Designing a nanobody against a bacterial SCP2 domain-containing protein

Target, an SCP2 domain-containing protein from bacteria: MADTNTYFSTNLPQRFASDASFQSAVQNVYQFEIEGAGTWHIVPGEGVQEGAHSDPECVVSADKETFDAILDDSSLVMMKFMEGKIAASNMGLAMGLTNFLD

Starting nanobody, numbered sequentially along the chain: EVQLVESGGGLVQAGGSLRLSCAASGFAISRGDTYWYRQAPGKEREWVAAIDINRLILYADSVKGRFTISRDNSKNTVYLQMNSLKPEDTAVYYCNVERISSSGRLAKYWGQGTQVTVSS

The two are predicted to dock like this:
Amino acid sequence: MADTNTYFSTNLPQRFASDASFQSAVQNVYQFEIEGAGTWHIVPGEGVQEGAHSDPECVVSADKETFDAILDDSSLVMMKFMEGKIAASNMGLAMGLTNFLD
Amino acid sequence: EVQLVESGGGLVQAGGSLRLSCAASGFAISRGDTYWYRQAPGKEREWVAAIDINRLILYADSVKGRFTISRDNSKNTVYLQMNSLKPEDTAVYYCNVERISSSGRLAKYWGQGTQVTVSS
């Protein structure tokens, strides 16, 4: 079972460290505000940090249950958006969310 | 002091048209994503259409080809043109805007809604 906290504390940082293709694909500052888990941001070339960024380009919010579900099955992202369970400040950038989920 | 005000709802016969407006004050509507939702009595709120900051547009399958979302930045307003209306389109329509606040966090704004009633 996927877990939001483990994803941001371990899986995603490891992917930034080991996957040059993924590093190159991340070209915007994303912030994730996950109710019941925490807030993290991702900076191109720097990786994952806890807390809010002062100037994010896309902020995505969801509750932990929803985020855990899309970590398990990234095909659910659009459905969760349409249900209003994922919110974003920039839907076009948020559509790239699947790049983070694998 | 941020406000979203929906207008343009009303009673219309099936096959008719209405144009909804979502007028923003206290921020530039172009700086966030705008969503139209609707909620019929006894049902959960459902997503209808969205227009993002770069004018990427998405529609729910149930309204594709009948509804058109657009944004007029000079009037700080998003519109939903609803054509070929059906009784199942009857609902309160809500405008929702999601943008980045000055603190760098997601801000979510909702209007009070506008009633659309489609009679057979």

All structures and binding outcomes described here came from computational prediction, and none was measured.

The first mutant combined D33W in CDR1 with L58W in CDR2. The binder's Asp33 had rested against the target's Asn90 and Met91 and hydrogen-bonded to the backbone of both, while Leu58 had touched the same methionine. The pair was predicted to be very harmful, so the starting design remained the baseline. No reliable binding arrangement emerged. Tryptophan cannot accept hydrogen bonds as aspartate does, and two large rings may have crowded the methionine.

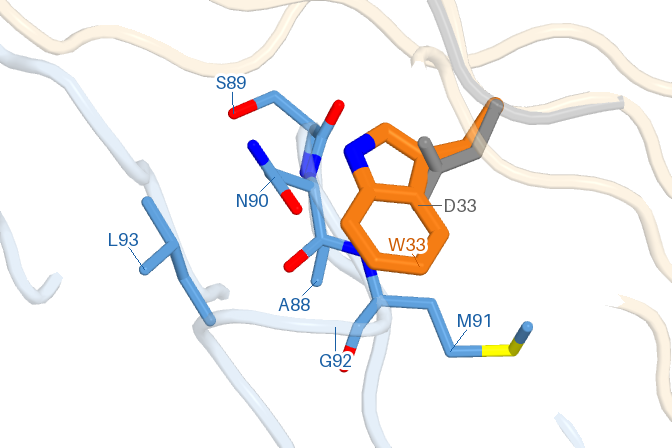
D33W overlaid on the baseline's pose near target Asn90, Met91 and Gly92, with the old side chain gray, the new one orange and target residues blue. In every panel, a dashed line is a polar contact in that particular model; the description keeps to bonds found in a majority of the models.

The second mutant carried E98R and G104R, both in CDR3. Glu98 had touched target Ala87 and hydrogen-bonded to the backbone of target Ala88, and the backbone of Gly104 had bonded to target Gln31. These replacements were predicted to be harmless but brought no gain, and the baseline stood. Arg98 kept only the contact with Ala87. Arg104 retained its backbone bond, lay against target Ser54 and Pro56, and hydrogen-bonded to the serine's backbone. Elsewhere, binder Tyr35 gained contact with target Phe81 and Met91, while hydrogen bonds from binder Asp33 to target Asn90 and from binder Lys108 to target Ser61 disappeared. Gains and losses may have cancelled.

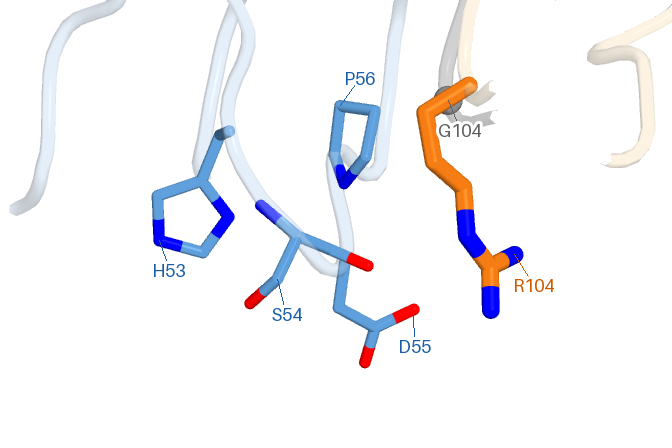
G104R beside target His53, Ser54, Asp55 and Pro56.

Next came N54D in CDR2 and R99F in CDR3. The binder's Asn54 had made no consistent contact, and its Arg99 had only grazed target Ser89. The mutant was predicted to be harmless, about level with the baseline, and was not kept. Asp54 just reached target Asn90, and Phe99 brushed Ser89 as the arginine had. Both positions probably tolerated a change of charge because they took so little part in the interface.

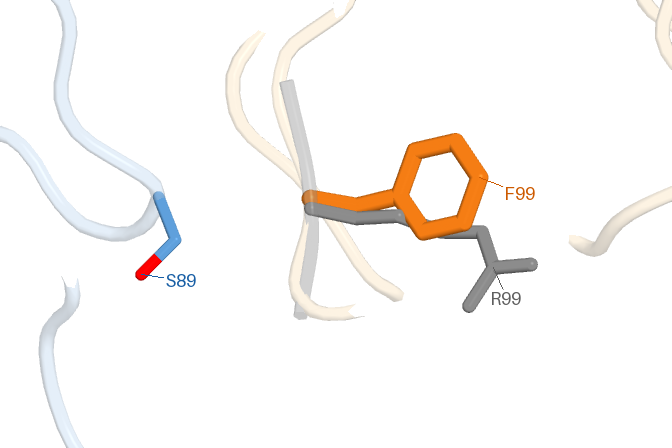
R99F beside target Ser89.

S103M and G104Y altered adjacent CDR3 residues. Ser103 had lightly touched target His53, and Gly104 had made its backbone bond to target Gln31. Together they were predicted to be severely harmful. The nanobody could not be placed on the target with confidence. Since arginine had fitted at position 104, size alone was an unlikely cause. A rigid aromatic ring may have fitted less well than a flexible chain, or the new methionine may have disturbed the loop.

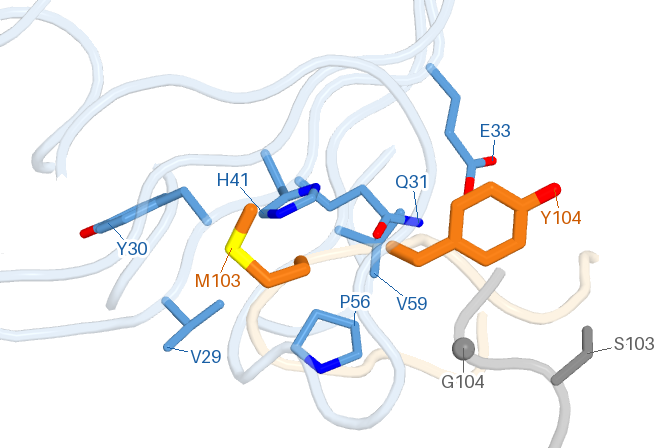
S103M and G104Y overlaid on the baseline's pose, with target Gln31, Glu33, His41 and Pro56.

The fifth mutant joined Y35F in CDR1 to D52L in CDR2. Tyr35 had skimmed target Phe81, Ala88 and Met91, while Asp52 had lain against that methionine and hydrogen-bonded to the backbone of target Gly92. This combination was predicted to be strongly harmful, and it gave no dependable complex. Both replacements removed polar groups. Leucine's inability to make the aspartate's hydrogen bond was a plausible cause, although the missing tyrosine hydroxyl could also have mattered.

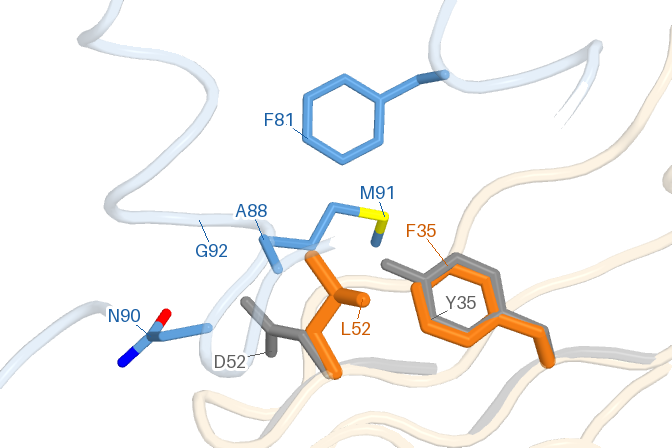
Y35F and D52L overlaid on the baseline's pose, with target Phe81, Met91 and Gly92.

Two binder glycines changed in the next mutant, through G32A in CDR1 and G104P in CDR3. Gly32 had scarcely reached target Ser89, whereas Gly104 had bonded to target Gln31. The replacements were predicted to be very harmful, and the binding mode became uncertain. Glycine allows backbone angles that other residues resist, and proline both restricts the backbone and lacks an amide hydrogen, so either loop may have lost the shape it needed.

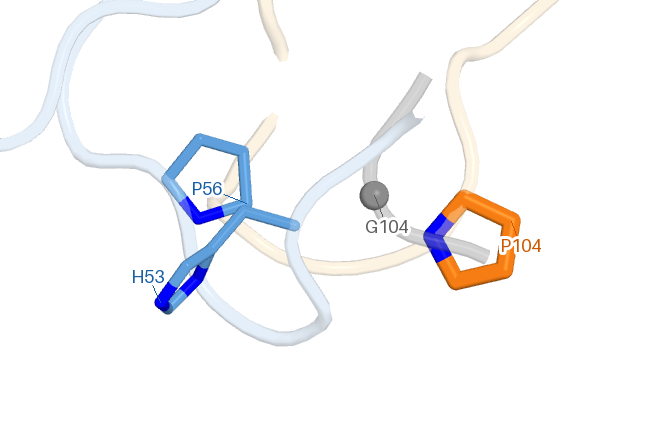
G104P overlaid on the baseline's pose, with target His53 and Pro56.

The seventh mutant paired D52P in CDR2 with L106V in CDR3. Asp52 had engaged target Met91 and Gly92. Leu106 had nestled among target Val59, Ala87, Ala88 and Ser89, with its backbone bonded to target Glu33. The pair was predicted to be highly harmful. No trustworthy contacts remained to inspect, but proline could not have supplied the aspartate's hydrogen bond, and the shorter, beta-branched valine may have failed to cover the leucine's patch.

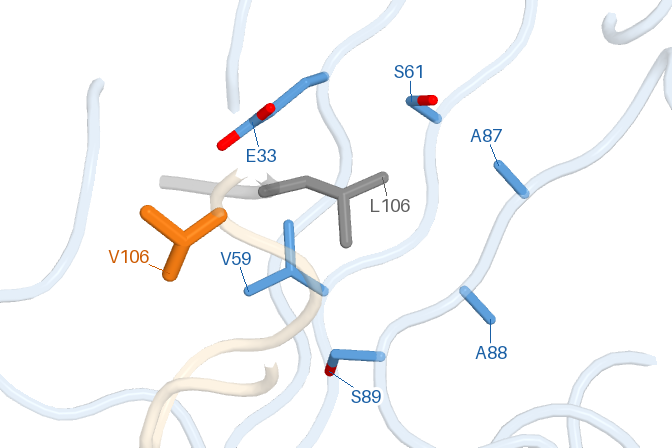
L106V overlaid on the baseline's pose, with target Glu33, Val59, Ala87, Ala88 and Ser89.

R105Y and L106M followed, both in CDR3. Arg105 had lain against target Glu33, forming a salt bridge with it and a hydrogen bond to target Thr39. Leu106 had covered the patch around target Val59. This mutant was predicted to be severely harmful and yielded no convincing placement. Tyrosine has no positive charge to offer the glutamate, which was one likely cost. Methionine preserved the hydrophobic character of position 106 but changed its shape, and may have contributed.

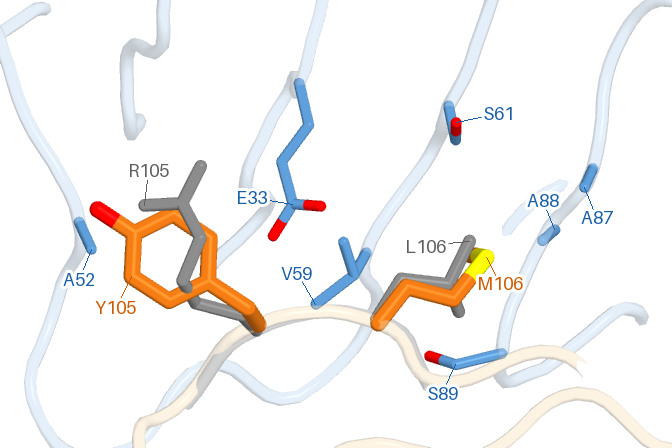
R105Y and L106M with target Glu33, Ala52, Val59 and Ala87.

The ninth mutant combined D33W in CDR1 with L56Y in CDR2. Binder Asp33 had bonded to the target backbone at Asn90 and Met91, and binder Leu56 had leaned on that methionine. The result was predicted to be very harmful, with no reliable complex. As in the first mutant, lost hydrogen bonds and aromatic bulk around the methionine offered an explanation. The shared D33W was a suspect, but it had not been tested alone.

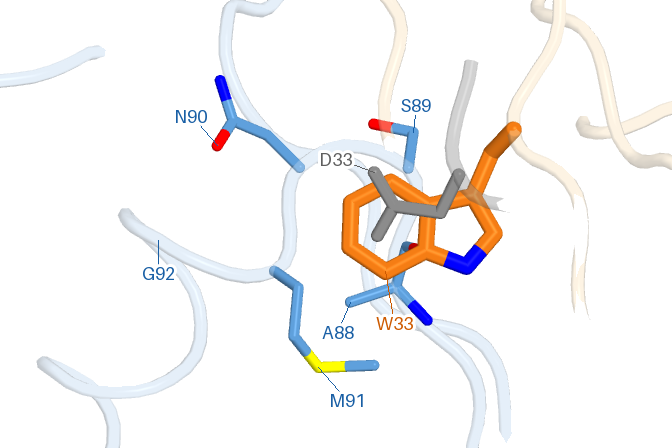
D33W with target Ser89, Asn90, Met91 and Gly92.

Then L56I in CDR2 was tried with R105G in CDR3. Binder Leu56 had touched target Met91, and Arg105 had engaged target Glu33 and Thr39. These replacements were predicted to be strongly harmful, leaving the nanobody's position unresolved. Glycine removed the salt-bridging side chain and probably loosened the loop. That seemed a larger disturbance than exchanging leucine for its isomer, though the two effects could not be separated.

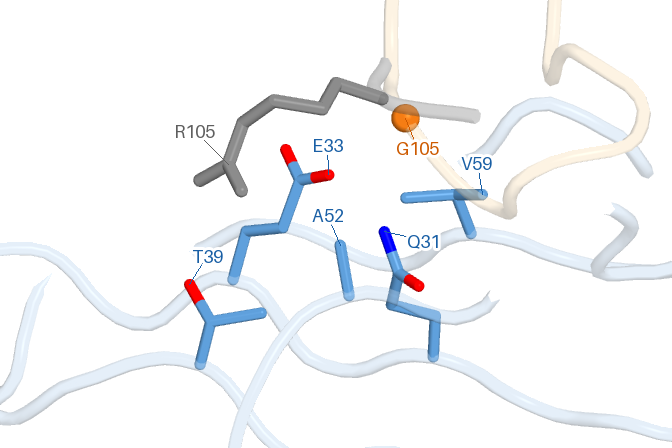
R105G overlaid on the baseline's pose, with target Gln31, Glu33 and Thr39.

The eleventh mutant carried R105N and K108H in CDR3. Arg105 had paired with target Glu33, and Lys108 had hydrogen-bonded to target Ser61. The combination was predicted to be highly harmful, and no credible arrangement was found. The lysine's bond had disappeared in the second mutant without overall harm, so suspicion fell more on Asn105, which was short and uncharged and could not form the salt bridge.

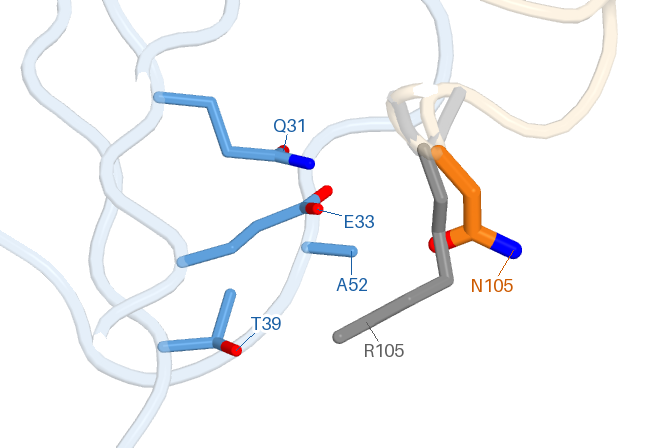
R105N overlaid on the baseline's pose, with target Glu33, Thr39 and Ala52.

The next mutant brought together N54D in CDR2 and E98R in CDR3. Binder Asn54 had lacked a steady partner, while Glu98 had touched target Ala87 and bonded to the backbone of target Ala88. The pair was predicted to be helpful, and both replacements entered the new baseline. Asp54 grazed target Asn90, and Arg98 stayed against Ala87 without the hydrogen bond. Binder Tyr35 settled against target Phe81, and binder Lys108 lost its bond to target Ser61. The aromatic contact or the redistributed charge may have helped. However, each replacement had appeared in a neutral mutant, as had that contact, so the contacts did not fully explain the gain.

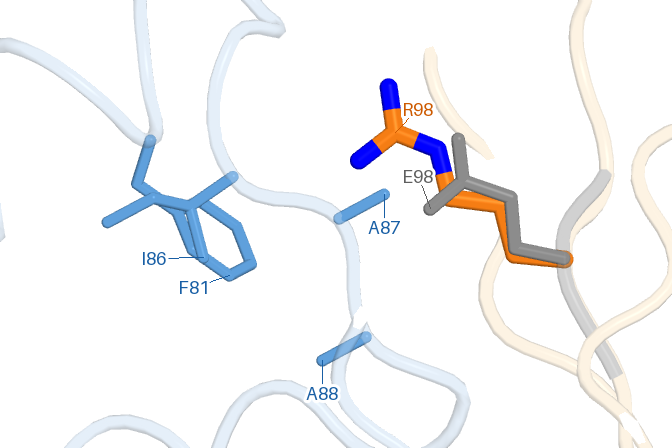
E98R with target Phe81, Ile86, Ala87 and Ala88.

On this baseline, Y35S in CDR1 was combined with D52N in CDR2. Tyr35 had rested on target Phe81, and Asp52 had engaged target Met91 and the backbone of Gly92. The mutant was predicted to be very harmful and gave no dependable binding mode. Serine was probably too small to reach the phenylalanine. Asparagine kept the aspartate's size but lost its charge, which may have weakened the hydrogen bond.

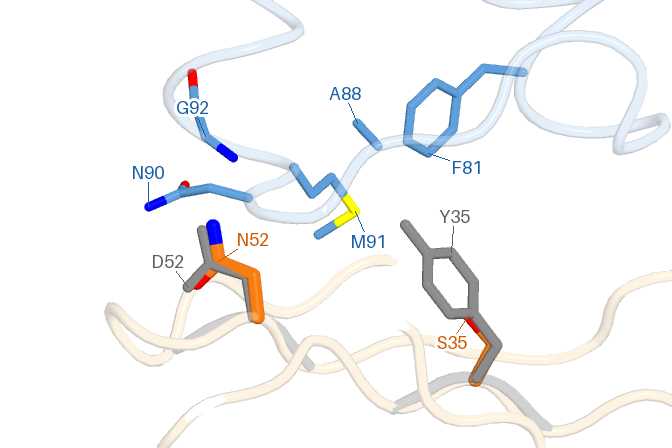
Y35S and D52N overlaid on the baseline's pose, with target Phe81, Met91 and Gly92.

The fourteenth mutant introduced R99F and G104R in CDR3. Arg99 had brushed target Ser89, and Gly104 had bonded through its backbone to target Gln31. These replacements were predicted to be helpful and joined N54D and E98R in the baseline. Phe99 still made only glancing contact. Arg104 kept the backbone bond, lay along target Ser54 and Pro56, and hydrogen-bonded to the serine's backbone. Reaching this target loop was a plausible source of the gain, but Phe99 could have contributed, and the earlier neutral results suggested that the benefit depended on the accompanying replacements.

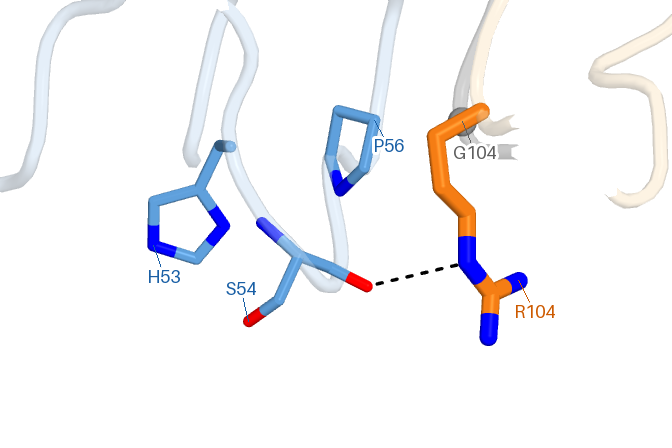
G104R with target His53, Ser54 and Pro56.

D33S in CDR1 and D52L in CDR2 came next. In this baseline, binder Asp33 had touched target Asn90 and bonded to the backbone of target Met91, while Asp52 had touched that methionine and bonded to target Gly92. The pair was predicted to be severely harmful, and the complex could not be modelled reliably. Losing both carboxylates probably released this stretch of target backbone, since serine is short and neutral and leucine's side chain makes no hydrogen bonds.

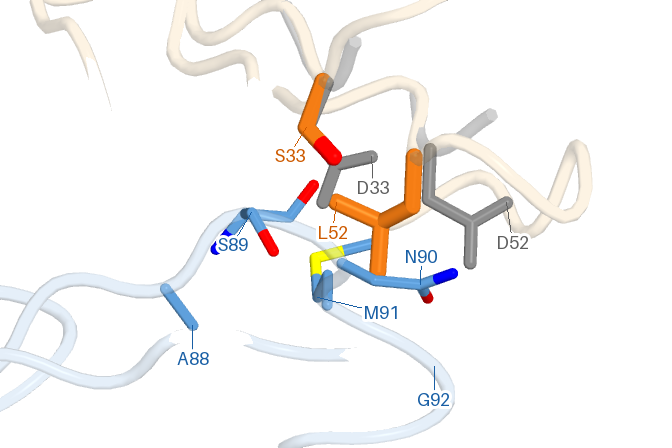
D33S and D52L overlaid on the baseline's pose, with target Asn90, Met91 and Gly92.

The sixteenth mutant carried D52K in CDR2 and R104Y in CDR3. Asp52 had engaged target Met91 and Gly92, and Arg104 had contacted target Gln31, Ser54 and Pro56. The replacements were predicted to be strongly harmful, with no well-defined placement. Lysine reversed the charge at position 52 and exchanged a hydrogen-bond acceptor for a donor. Tyrosine may have been too rigid to follow the arginine's path, and either change could have been responsible.

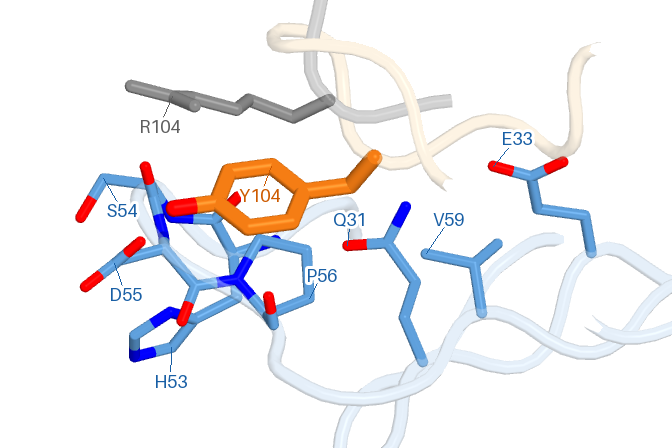
R104Y overlaid on the baseline's pose, with target Gln31, His53, Ser54 and Pro56.

The best design overall carried N54D, E98R, R99F and G104R: EVQLVESGGGLVQAGGSLRLSCAASGFAISRGDTYWYRQAPGKEREWVAAIDIDRLILYADSVKGRFTISRDNSKNTVYLQMNSLKPEDTAVYYCNVRFISSSRRLAKYWGQGTQVTVSS

It was predicted to improve on the starting nanobody, and its interface was modelled with moderate confidence.

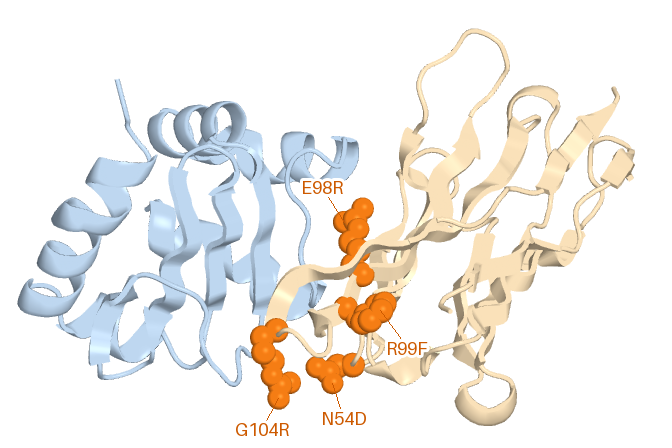
The whole final complex, with the target pale blue, the binder pale orange and the side chains that differ from the start as orange spheres.

Against this target, the predictions favored binder aspartates at positions 33 and 52 to hydrogen-bond with the target backbone at Met91 and Gly92, with the binder's aliphatic Ala50, Leu56 and Leu58 around the methionine. Binder Tyr35 and framework Trp47 supplied aromatic surfaces for target Phe81 and Met82, respectively. In CDR3, the favored design placed hydrophobic Ile100 and Leu106 around target Val59 and Ser89, Arg98 against target Ala87, a long, flexible Arg104 along target Ser54 and Pro56, and positive Arg105 opposite target Glu33. Binder positions 47, 50 and 100 were never varied, so their roles rested on modelled contacts alone.

The predictions disfavored mutants that removed either anchoring aspartate or Arg105, replaced Tyr35 or Leu106, crowded target Met91 with aromatic rings, or put tyrosine or proline at binder position 104. Because replacements always came in pairs, each of these individual preferences was an inference. The predicted gains came from preserving the central contacts while changing the lightly engaged binder positions 54 and 99 and placing arginines at 98 and 104.